# Designing an antibody Fv against ADP-ribosylation/crystallin J1 from Herpetosiphon

Target sequence: MNNNTPASSQICPICNQPVQPMPRYPRYVCVDCRALAVDQHGRQVEFFNTGFLGTGCAGSYRDDQSDYPSDQCWINGQRCTAREARFGGIVIEVAAHE

Starting Fv, numbered sequentially along each chain: VH: QVQLVQSGAEVKKPGASVKVSCKASGFTFTDTIIHWVRQAPGQRLEWMGWINPKVGVTIYDAKFQGRVTITRDTSASTAYMELSSLRSEDTAVYYCARLEHKEVEPDVWGQGTLVTVSS VL: DIVMTQSPDSLAVSLGERATINCKSSQSLFLSVYQKDGLAWYQQKPGQPPKLLIYWASTRESGVPDRFSGSGSGTDFTLTISSLQAEDVAVYYCKQSELYSTFGGGTKVEIK

Structure prediction before any mutation:
Amino acid sequence: MNNNTPASSQICPICNQPVQPMPRYPRYVCVDCRALAVDQHGRQVEFFNTGFLGTGCAGSYRDDQSDYPSDQCWINGQRCTAREARFGGIVIEVAAHE
Amino acid sequence: QVQLVQSGAEVKKPGASVKVSCKASGFTFTDTIIHWVRQAPGQRLEWMGWINPKVGVTIYDAKFQGRVTITRDTSASTAYMELSSLRSEDTAVYYCARLEHKEVEPDVWGQGTLVTVSS
Amino acid sequence: DIVMTQSPDSLAVSLGERATINCKSSQSLFLSVYQKDGLAWYQQKPGQPPKLLIYWASTRESGVPDRFSGSGSGTDFTLTISSLQAEDVAVYYCKQSELYSTFGGGTKVEIK
């Protein structure tokens, strides 16, 4: 007998640790993994809201806070996309296959 | 002066592992990315991967995934490349190279380390 | 995986003449973050590590003589040595600068 009970849990797609379920963002990465985000050349980046009340999404380089004009990053070799979360905050998800 | 100095030549048997060191001097090691590139005799340059020494994040070419491990010791300003399950096809000169964080191409290269794999 | 194809495999050029080396990539090398093509050229002499000549397709590295120039965009790139000198005898490689870097097969330049 297979245990096919639907799970209400969710895991980080990078480290496979449990995360708070967010059905809107099925591939979101946990806080610890998102802290490891880099650009395509290995320089650390981070993302933050640009607007009051947690709207907008912009990237910056961690080492000098200069503008990173992209929503793409890599975590453990996996391409990810950052975006503003619905109702505020930033979410980073492993990019969907084509 | 800005330089990368690599460990000396090695002779290995098939199935063994090799670990090549790359010591940085004259610049801030943690403000760079260290690349590893090899070249078999008479062959093209072959990129293996890189490490960001500040955080330890690595990327490997698919050809070497599972056999290569790139590490660093930030207190010694040294990067390491370990290649396991060696085959005769792994006989090559192995180079490390520095990429400054704000640049896109490595500009300073180590002298190279010859690794010979023979039975 | 981006494939880098160089032509010709070897090239013999008289001293003072122009040498032209071509490099093609299997997909565009344009990097939107930089608004530039992530293509570099390296020179390698026997027993030496590679030396960076050109990055961003056309920008000369510091200390590189102005007889070396890079051109092209997208998928097609060219390295030109406007007046070949004896010290330019070497193998030349193109390289793309994506997350997973790839070198071309090399072009050996010799004096005719």
């Amino acid at each position: 007998m297979n245990n096919n009970t639907p799970a209400s849990s969710q895991i980080c797609p990078i480290c496979n640790q449990p995360v708070q379920p967010m059905p809107r963002y099925p591939r979101y990465v946990c806080v610890d993994c998102r802290a490891l985000a880099v650009d395509q050349h290995g320089r650390q980046v981070e993302f933050f809201n640009t607007g009051f009340l947690g709207t907008g999404c912009a990237g910056s380089y961690r080492d000098d806070q200069s503008d990173y004009p992209s929503d793409q990053c890599w975590i453990n070799g996996q391409r990810c996309t950052a975006r503003e979360a619905r109702f505020g905050g930033i979410v980073i998800e492993v990019a969907a296959h084509e | 002066q800005v330089q990368l100095v690599q460990s000396g030549a090695e002779v290995k048997k098939p199935g063994a592992s090799v670990k090549v060191s790359c010591k940085a001097s004259g610049f801030t090691f943690t403000d760079t990315i260290i690349h590893w590139v090899r070249q078999a005799p008479g062959q093209r340059l072959e990129w293996m991967g890189w490490i960001n020494p500040k955080v330890g994040v690595t990327i490997y070419d698919a050809k070497f995934q599972g056999r290569v491990t790139i590490t660093r010791d930030t207190s010694a300003s040294t990067a390491y490349m370990e290649l396991s399950s060696l085959r005769s096809e792994d006989t090559a000169v192995y180079y490390c190279a520095r990429l400054e964080h704000k640049e896109v191409e490595p500009d300073v290269w180590g002298q190279g380390t010859l690794v010979t794999v023979s039975s | 995986d981006i494939v880098m194809t160089q032509s010709p495999d070897s090239l013999a050029v008289s001293l003072g003449e122009r040498a032209t080396i071509n490099c093609k990539s299997s997909q565009s090398l344009f990097l939107s973050v930089y608004q530039k093509d992530g293509l570099a050229w390296y020179q390698q002499k026997p027993g030496q590590p590679p030396k960076l000549l050109i990055y961003w397709a056309s920008t000369r590295e510091s200390g590189v003589p102005d007889r070396f120039s890079g051109s092209g965009s997208g998928t097609d790139f060219t390295l030109t040595i406007s007046s070949l000198q004896a010290e330019d005898v070497a193998v030349y490689y193109c390289k793309q600068s994506e997350l997973y870097s790839t070198f071309g097969g090399g072009t050996k330049v010799e004096i005719k």

All structures and outcomes here come from comparing computed models, not from measurement.

## Trial 1: VH Lys102 to Asn

Q: What happens when VH Lys102, in CDR-H3, becomes Asn?

A: The variant ranks lower than the starting design, which remains the reference. Lysine forms a salt bridge with target Asp64, despite lying near the like-charged Arg43. Asparagine only grazes Arg43, so the bridge seems worth more than the repulsion costs.

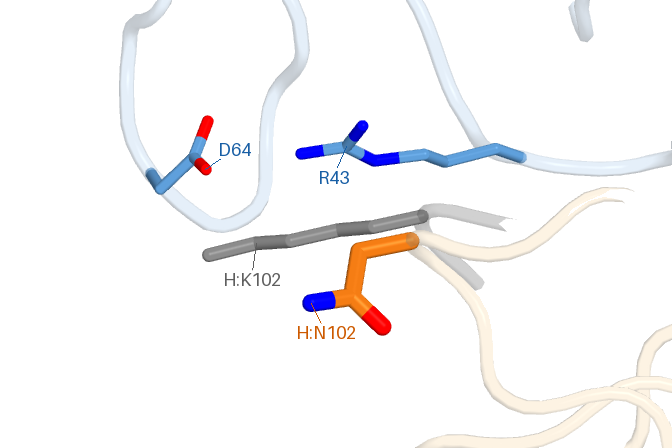
VH Lys102 to Asn by target Arg43 and Asp64, with the old side chain gray, the new one orange and the target blue. These views use one predicted model apiece and draw its polar contacts as dashes; the text follows the consensus of the predictions, so the two can differ.

## Trial 2: VH Val55 to Gln, VL Leu31 to Thr

Q: How do polar replacements fare, Gln for VH Val55 (CDR-H2) and Thr for VL Leu31 (CDR-L1)?

A: They come out far behind in the prediction. Val55 rests against target Gln44, and Leu31 skims Gln40 and His41. The variant cannot be placed reliably, so contacts cannot show which substitution is responsible.

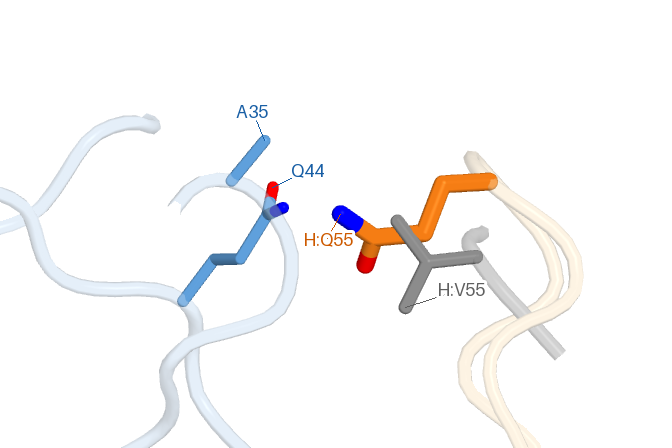
VH Val55 to Gln, with target Ala35 and Gln44.

## Trial 3: VH Ile33 to Met, VH Lys54 to Thr

Q: What follows from changing VH Ile33 (CDR-H1) to Met and VH Lys54 (CDR-H2) to Thr?

A: This design ranks far lower. In the reference, Ile33 packs against target Gly42, while Lys54 hardly reaches Gln44. Again no dependable pose emerges, leaving the cause open.

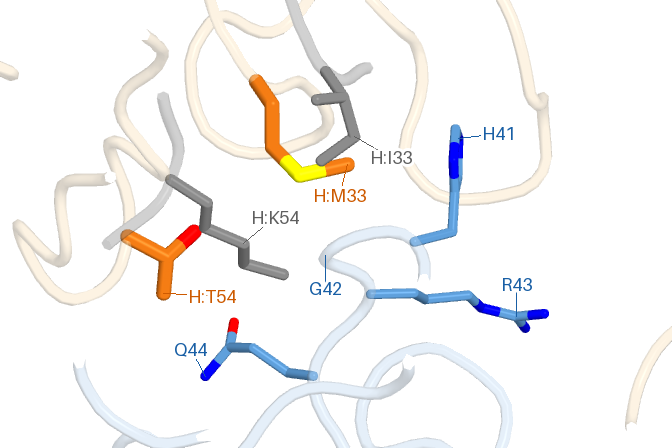
VH Ile33 to Met and Lys54 to Thr, with target His41, Gly42, Arg43 and Gln44.

## Trial 4: VH His101 to Thr, VL Leu31 to Glu

Q: What if VH His101 (CDR-H3) becomes Thr and VL Leu31 becomes Glu?

A: The pair comes out ahead and becomes the reference. Thr101 largely gives up histidine's packing on target Arg43 and its hydrogen bond to Asp63. Glu31, however, hydrogen-bonds to Gln40 and His41, which leucine only brushed. VL Tyr34 switches its hydrogen bond from target His41 to Tyr61, and VL Leu99 gains a backbone bond with Gln40. The carboxylate plausibly suits these polar partners, though neither substitution is tested alone.

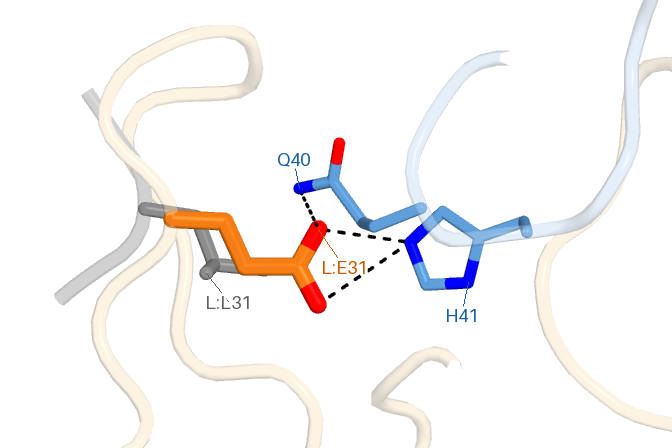
VL Leu31 to Glu, with target Gln40 and His41.

## Trial 5: VH Val55 to Ile, VL Glu98 to Asp

Q: Do two conservative substitutions matter, VH Val55 to Ile and VL Glu98 (CDR-L3) to Asp?

A: Together they rank higher, and both are carried forward. Ile55 keeps valine's contact with target Gln44. The shorter Asp98 packs and hydrogen-bonds with Gln40, which glutamate scarcely met, while VL Glu31 loses its bond there. Either could account for the gain.

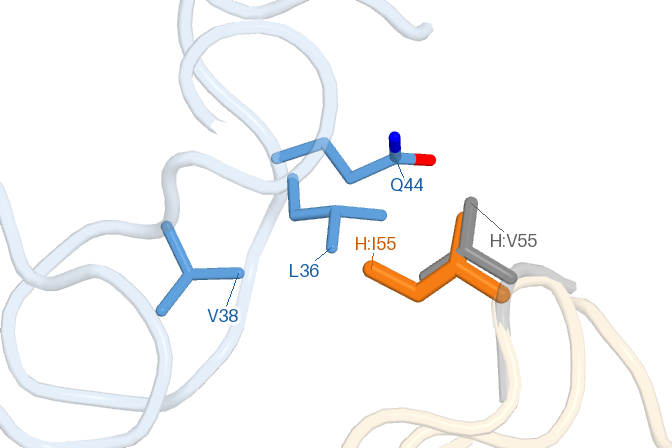
VH Val55 to Ile, with target Leu36, Val38 and Gln44.

## Trial 6: VH Trp50 to Leu, VL Glu31 to Gln

Q: How does Leu for VH Trp50 (CDR-H2), with Gln for VL Glu31, compare?

A: It falls behind the reference. Leucine loses tryptophan's contact with target Gly42. Gln31 still hydrogen-bonds to His41 but no longer packs against it, and VL Ser97 loses its backbone bond to His41. Lost aromatic surface and lost charge are both possible causes.

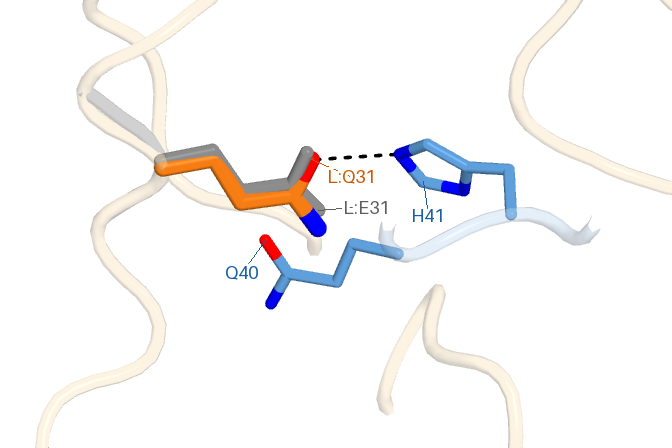
VL Glu31 to Gln, with target Gln40 and His41.

## Trial 7: VH Ile55 to Tyr, VL Tyr100 to Ser

Q: What comes of VH Ile55 to Tyr alongside VL Tyr100 (CDR-L3) to Ser?

A: The prediction puts it far behind. Tyr55 keeps target Gln44 and adds Arg62, but Ser100 loses tyrosine's hydrogen bond to the Gly77 backbone. Serine is probably too short, although the bulkier residue at 55 may also hurt.

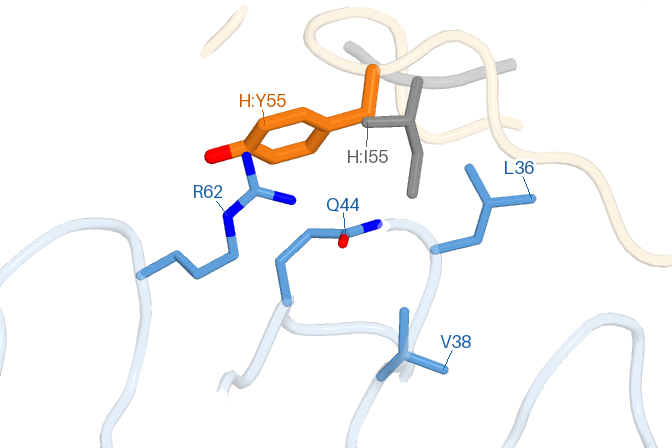
VH Ile55 to Tyr, with target Leu36, Val38, Gln44 and Arg62.

## Trial 8: VL Val33 to Ile, VL Ser97 to Thr

Q: What does one more carbon at each site do, with VL Val33 (CDR-L1) to Ile and VL Ser97 (CDR-L3) to Thr?

A: The design ranks lower. Ile33 extends valine's packing on target Tyr68 and Pro69 to Ser70. Thr97 presses against His41 without serine's backbone hydrogen bond, and VL Glu31 stops packing on that histidine. Branching at 97 may crowd the site.

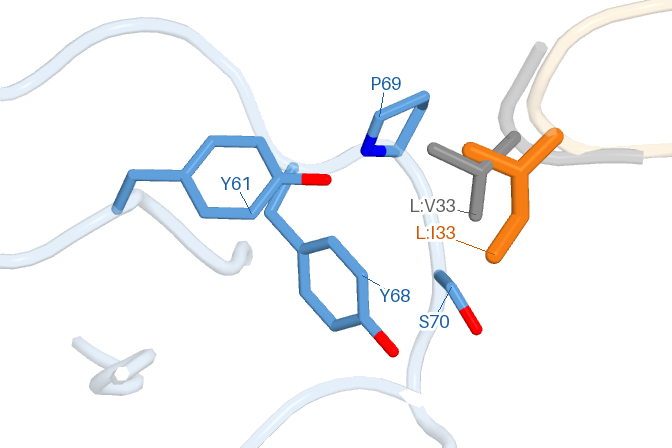
VL Val33 to Ile, with target Tyr61, Tyr68, Pro69 and Ser70.

## Trial 9: VH Ile33 to His

Q: How does VH Ile33 to His fare on its own?

A: Histidine comes out behind. It still lies against target Gly42, but VH Asn52 and VL Tyr100 lose their hydrogen bonds to the backbones of Gly42 and Gly77, respectively. The ring seems to unsettle the surrounding fit.

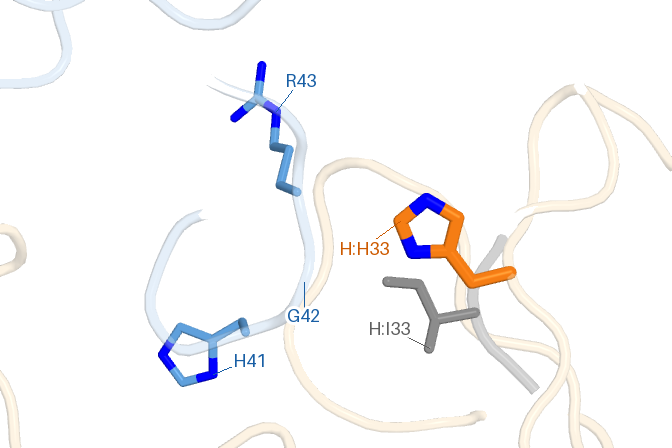
VH Ile33 to His, with target His41, Gly42 and Arg43.

## Trial 10: VH Val57 to Ala

Q: What is the effect of trimming VH Val57 (CDR-H2) to Ala?

A: The two rank about level, and the reference keeps valine. Alanine loses the contact with target Leu36, which suggests this hydrophobic touch contributes little.

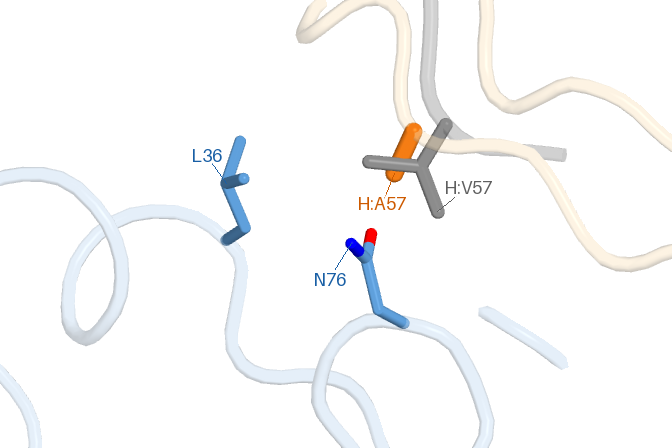
VH Val57 to Ala, with target Leu36 and Asn76.

## Trial 11: VH Ile33 to Asn

Q: And if VH Ile33 becomes Asn?

A: It ranks lower. Asn33 trades isoleucine's packing for a hydrogen bond to the target Gly42 backbone, while VH Asn52 loses its own bond there. As with histidine, a polar residue at 33 appears to disturb its neighbor.

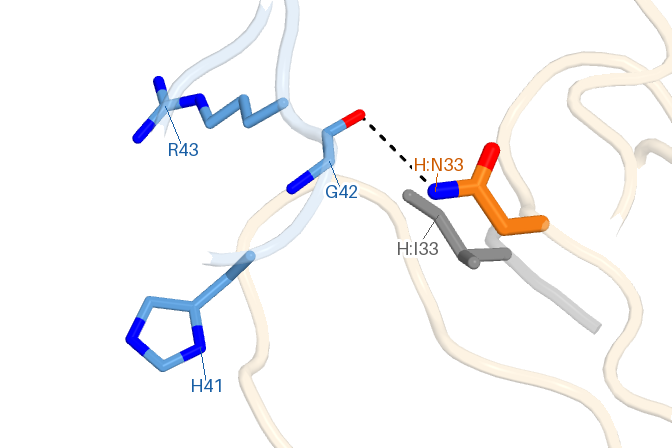
VH Ile33 to Asn, with target His41, Gly42 and Arg43.

## Trial 12: VH Leu99 to Gln

Q: Where does VH Leu99 to Gln, in CDR-H3, land?

A: It lands ahead in the prediction and becomes the reference. Leucine barely meets target His41, whereas glutamine's amide hydrogen-bonds to its backbone, probably satisfying a polar group that leucine cannot. VL Glu31 also regains its bond to Gln40, though VL Tyr100 loses its bond to Gly77.

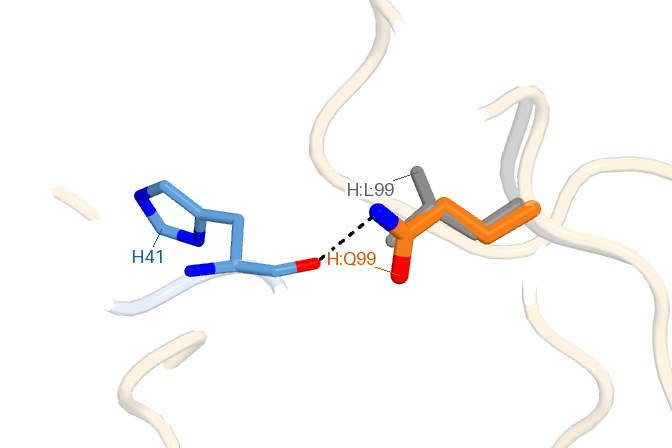
VH Leu99 to Gln, with target His41.

## Trial 13: VH Val57 to Tyr, VL Glu31 to Tyr

Q: What do tyrosines do in place of VH Val57 and VL Glu31?

A: They rank far lower. Tyr57 reaches beyond target Leu36 to pack on Val38, Ile75 and Asn76, and hydrogen-bonds to the backbone from Trp74 to Gly77. Tyr31 keeps glutamate's packing on Gln40 and His41 but loses the hydrogen bonds. Those may matter more than the added contacts, or Tyr57 may strain the fit.

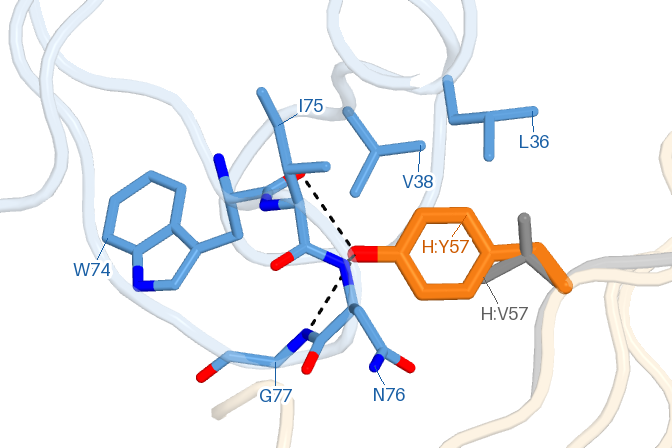
VH Val57 to Tyr, with target Leu36, Val38 and Trp74 through Gly77.

## Trial 14: VH Glu103 to Ile, VH Val104 to Tyr

Q: How does CDR-H3 respond to VH Glu103 to Ile with VH Val104 to Tyr?

A: The variant comes out behind. Ile103 loses glutamate's faint contact with target His41. Tyr104 keeps valine's packing on His41 and adds packing and a hydrogen bond with Arg43. These contacts do not explain the drop.

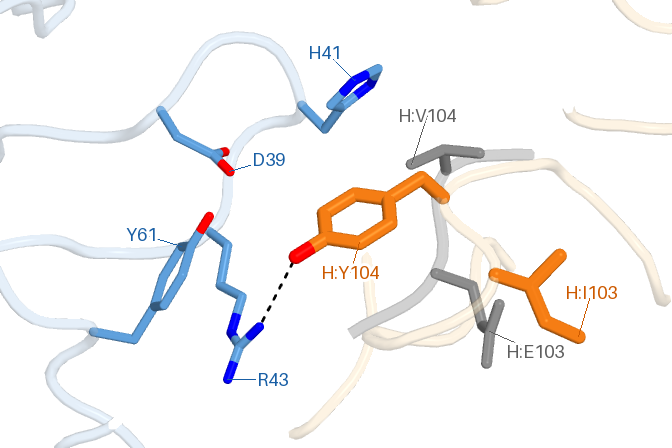
VH Glu103 to Ile and Val104 to Tyr, with target Asp39, His41, Arg43 and Tyr61.

## Trial 15: VH Trp50 to Ser, VL Tyr100 to Leu

Q: What happens with Ser for VH Trp50 and Leu for VL Tyr100?

A: The result ranks lower. Neither newcomer holds onto the target, whereas Trp50 covers Gly42 and Tyr100 grazes Gly77. The hydrogen bonds from VH Asn52 to Gly42 and VL Glu31 to Gln40 also disappear. With Trial 6, this hints that position 50 needs a broad side chain, though neither trial isolates it.

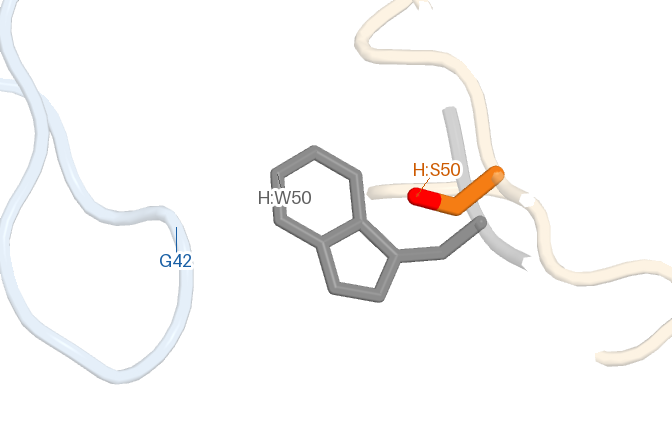
VH Trp50 to Ser, with target Gly42.

## Trial 16: VL Ser97 to Asp, VL Asp98 to Gly

Q: What if the acid shifts along CDR-L3, through VL Ser97 to Asp and VL Asp98 to Gly?

A: The prediction is roughly a tie, so the reference stands. Asp97 retains the backbone bond to target His41 and adds packing there. Gly98 gives up the hydrogen bond to Gln40, and VL Leu99 loses its backbone bond to the same residue. Gains and losses may cancel.

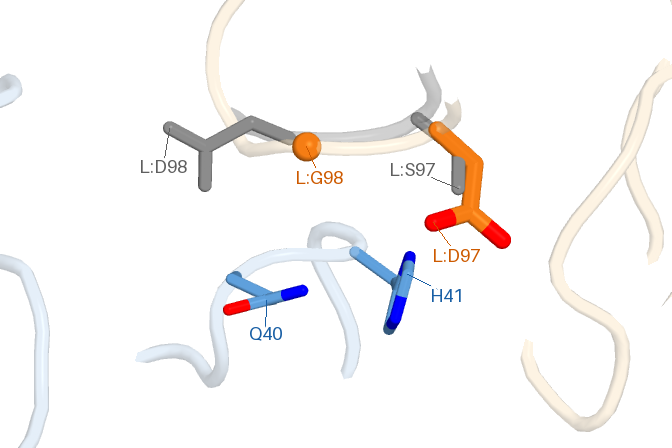
VL Ser97 to Asp and Asp98 to Gly, with target Gln40 and His41.

## Trial 17: VH Lys102 to Glu

Q: What does reversing a charge do, with VH Lys102 to Glu?

A: Glutamate comes out far behind, with no trustworthy pose. Lysine packs on target Arg43 and Asp64 and forms a salt bridge with the latter. An acid probably both forfeits that bridge and repels Asp64, consistent with the smaller loss for neutral asparagine.

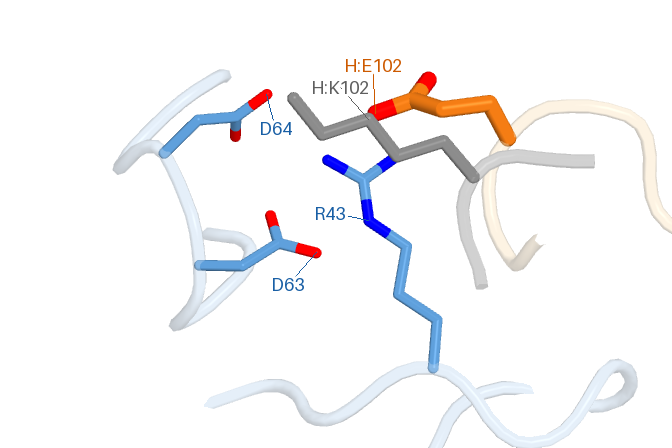
VH Lys102 to Glu, overlaid on the reference pose, with target Arg43, Asp63 and Asp64.

## The resulting design

The best design overall comes from Trial 12. It carries VH Ile55, Gln99 and Thr101 with VL Glu31 and Asp98, ranks far higher than the start, and has a confidently predicted interface.

Its sequence: VH: QVQLVQSGAEVKKPGASVKVSCKASGFTFTDTIIHWVRQAPGQRLEWMGWINPKIGVTIYDAKFQGRVTITRDTSASTAYMELSSLRSEDTAVYYCARQETKEVEPDVWGQGTLVTVSS VL: DIVMTQSPDSLAVSLGERATINCKSSQSLFESVYQKDGLAWYQQKPGQPPKLLIYWASTRESGVPDRFSGSGSGTDFTLTISSLQAEDVAVYYCKQSDLYSTFGGGTKVEIK

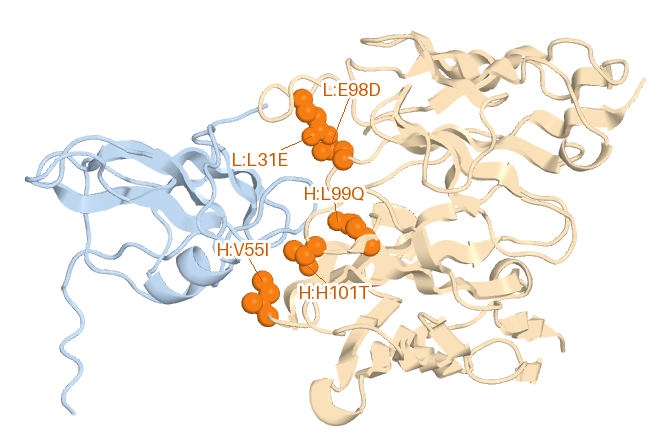
The final complex, with the target pale blue, the binder pale orange and side chains that differ from the start as orange spheres.

## What this target wants

The predictions favor a binder built around the target's Gln40, His41 and Gly42 loop. Gln40 and His41 suit hydrogen-bonding partners: VH Gln99, VL Glu31 and the backbones of VL Ser97 and Leu99, joined by the apparently replaceable VL Asp98. Gly42 suits nonpolar cover from VH Ile33 and probably Trp50, with VH Asn52 bonding to its backbone. Target Asp64 calls for a positive charge at VH 102.

At the edges, the favored design has modest aliphatic residues, VH Ile55 on target Gln44 and VL Val33 on Tyr68 and Pro69, while VH 57 tolerates alanine.

The models argue against polar residues at VH 33 and against removing or reversing the charge at VH 102. Less certainly, since the substitutions come in pairs, they disfavor shrinking VH Trp50 or VL Tyr100, replacing VL Glu31, and adding tyrosines at VH 55, 57 or 104, where extra contacts come without a better ranking.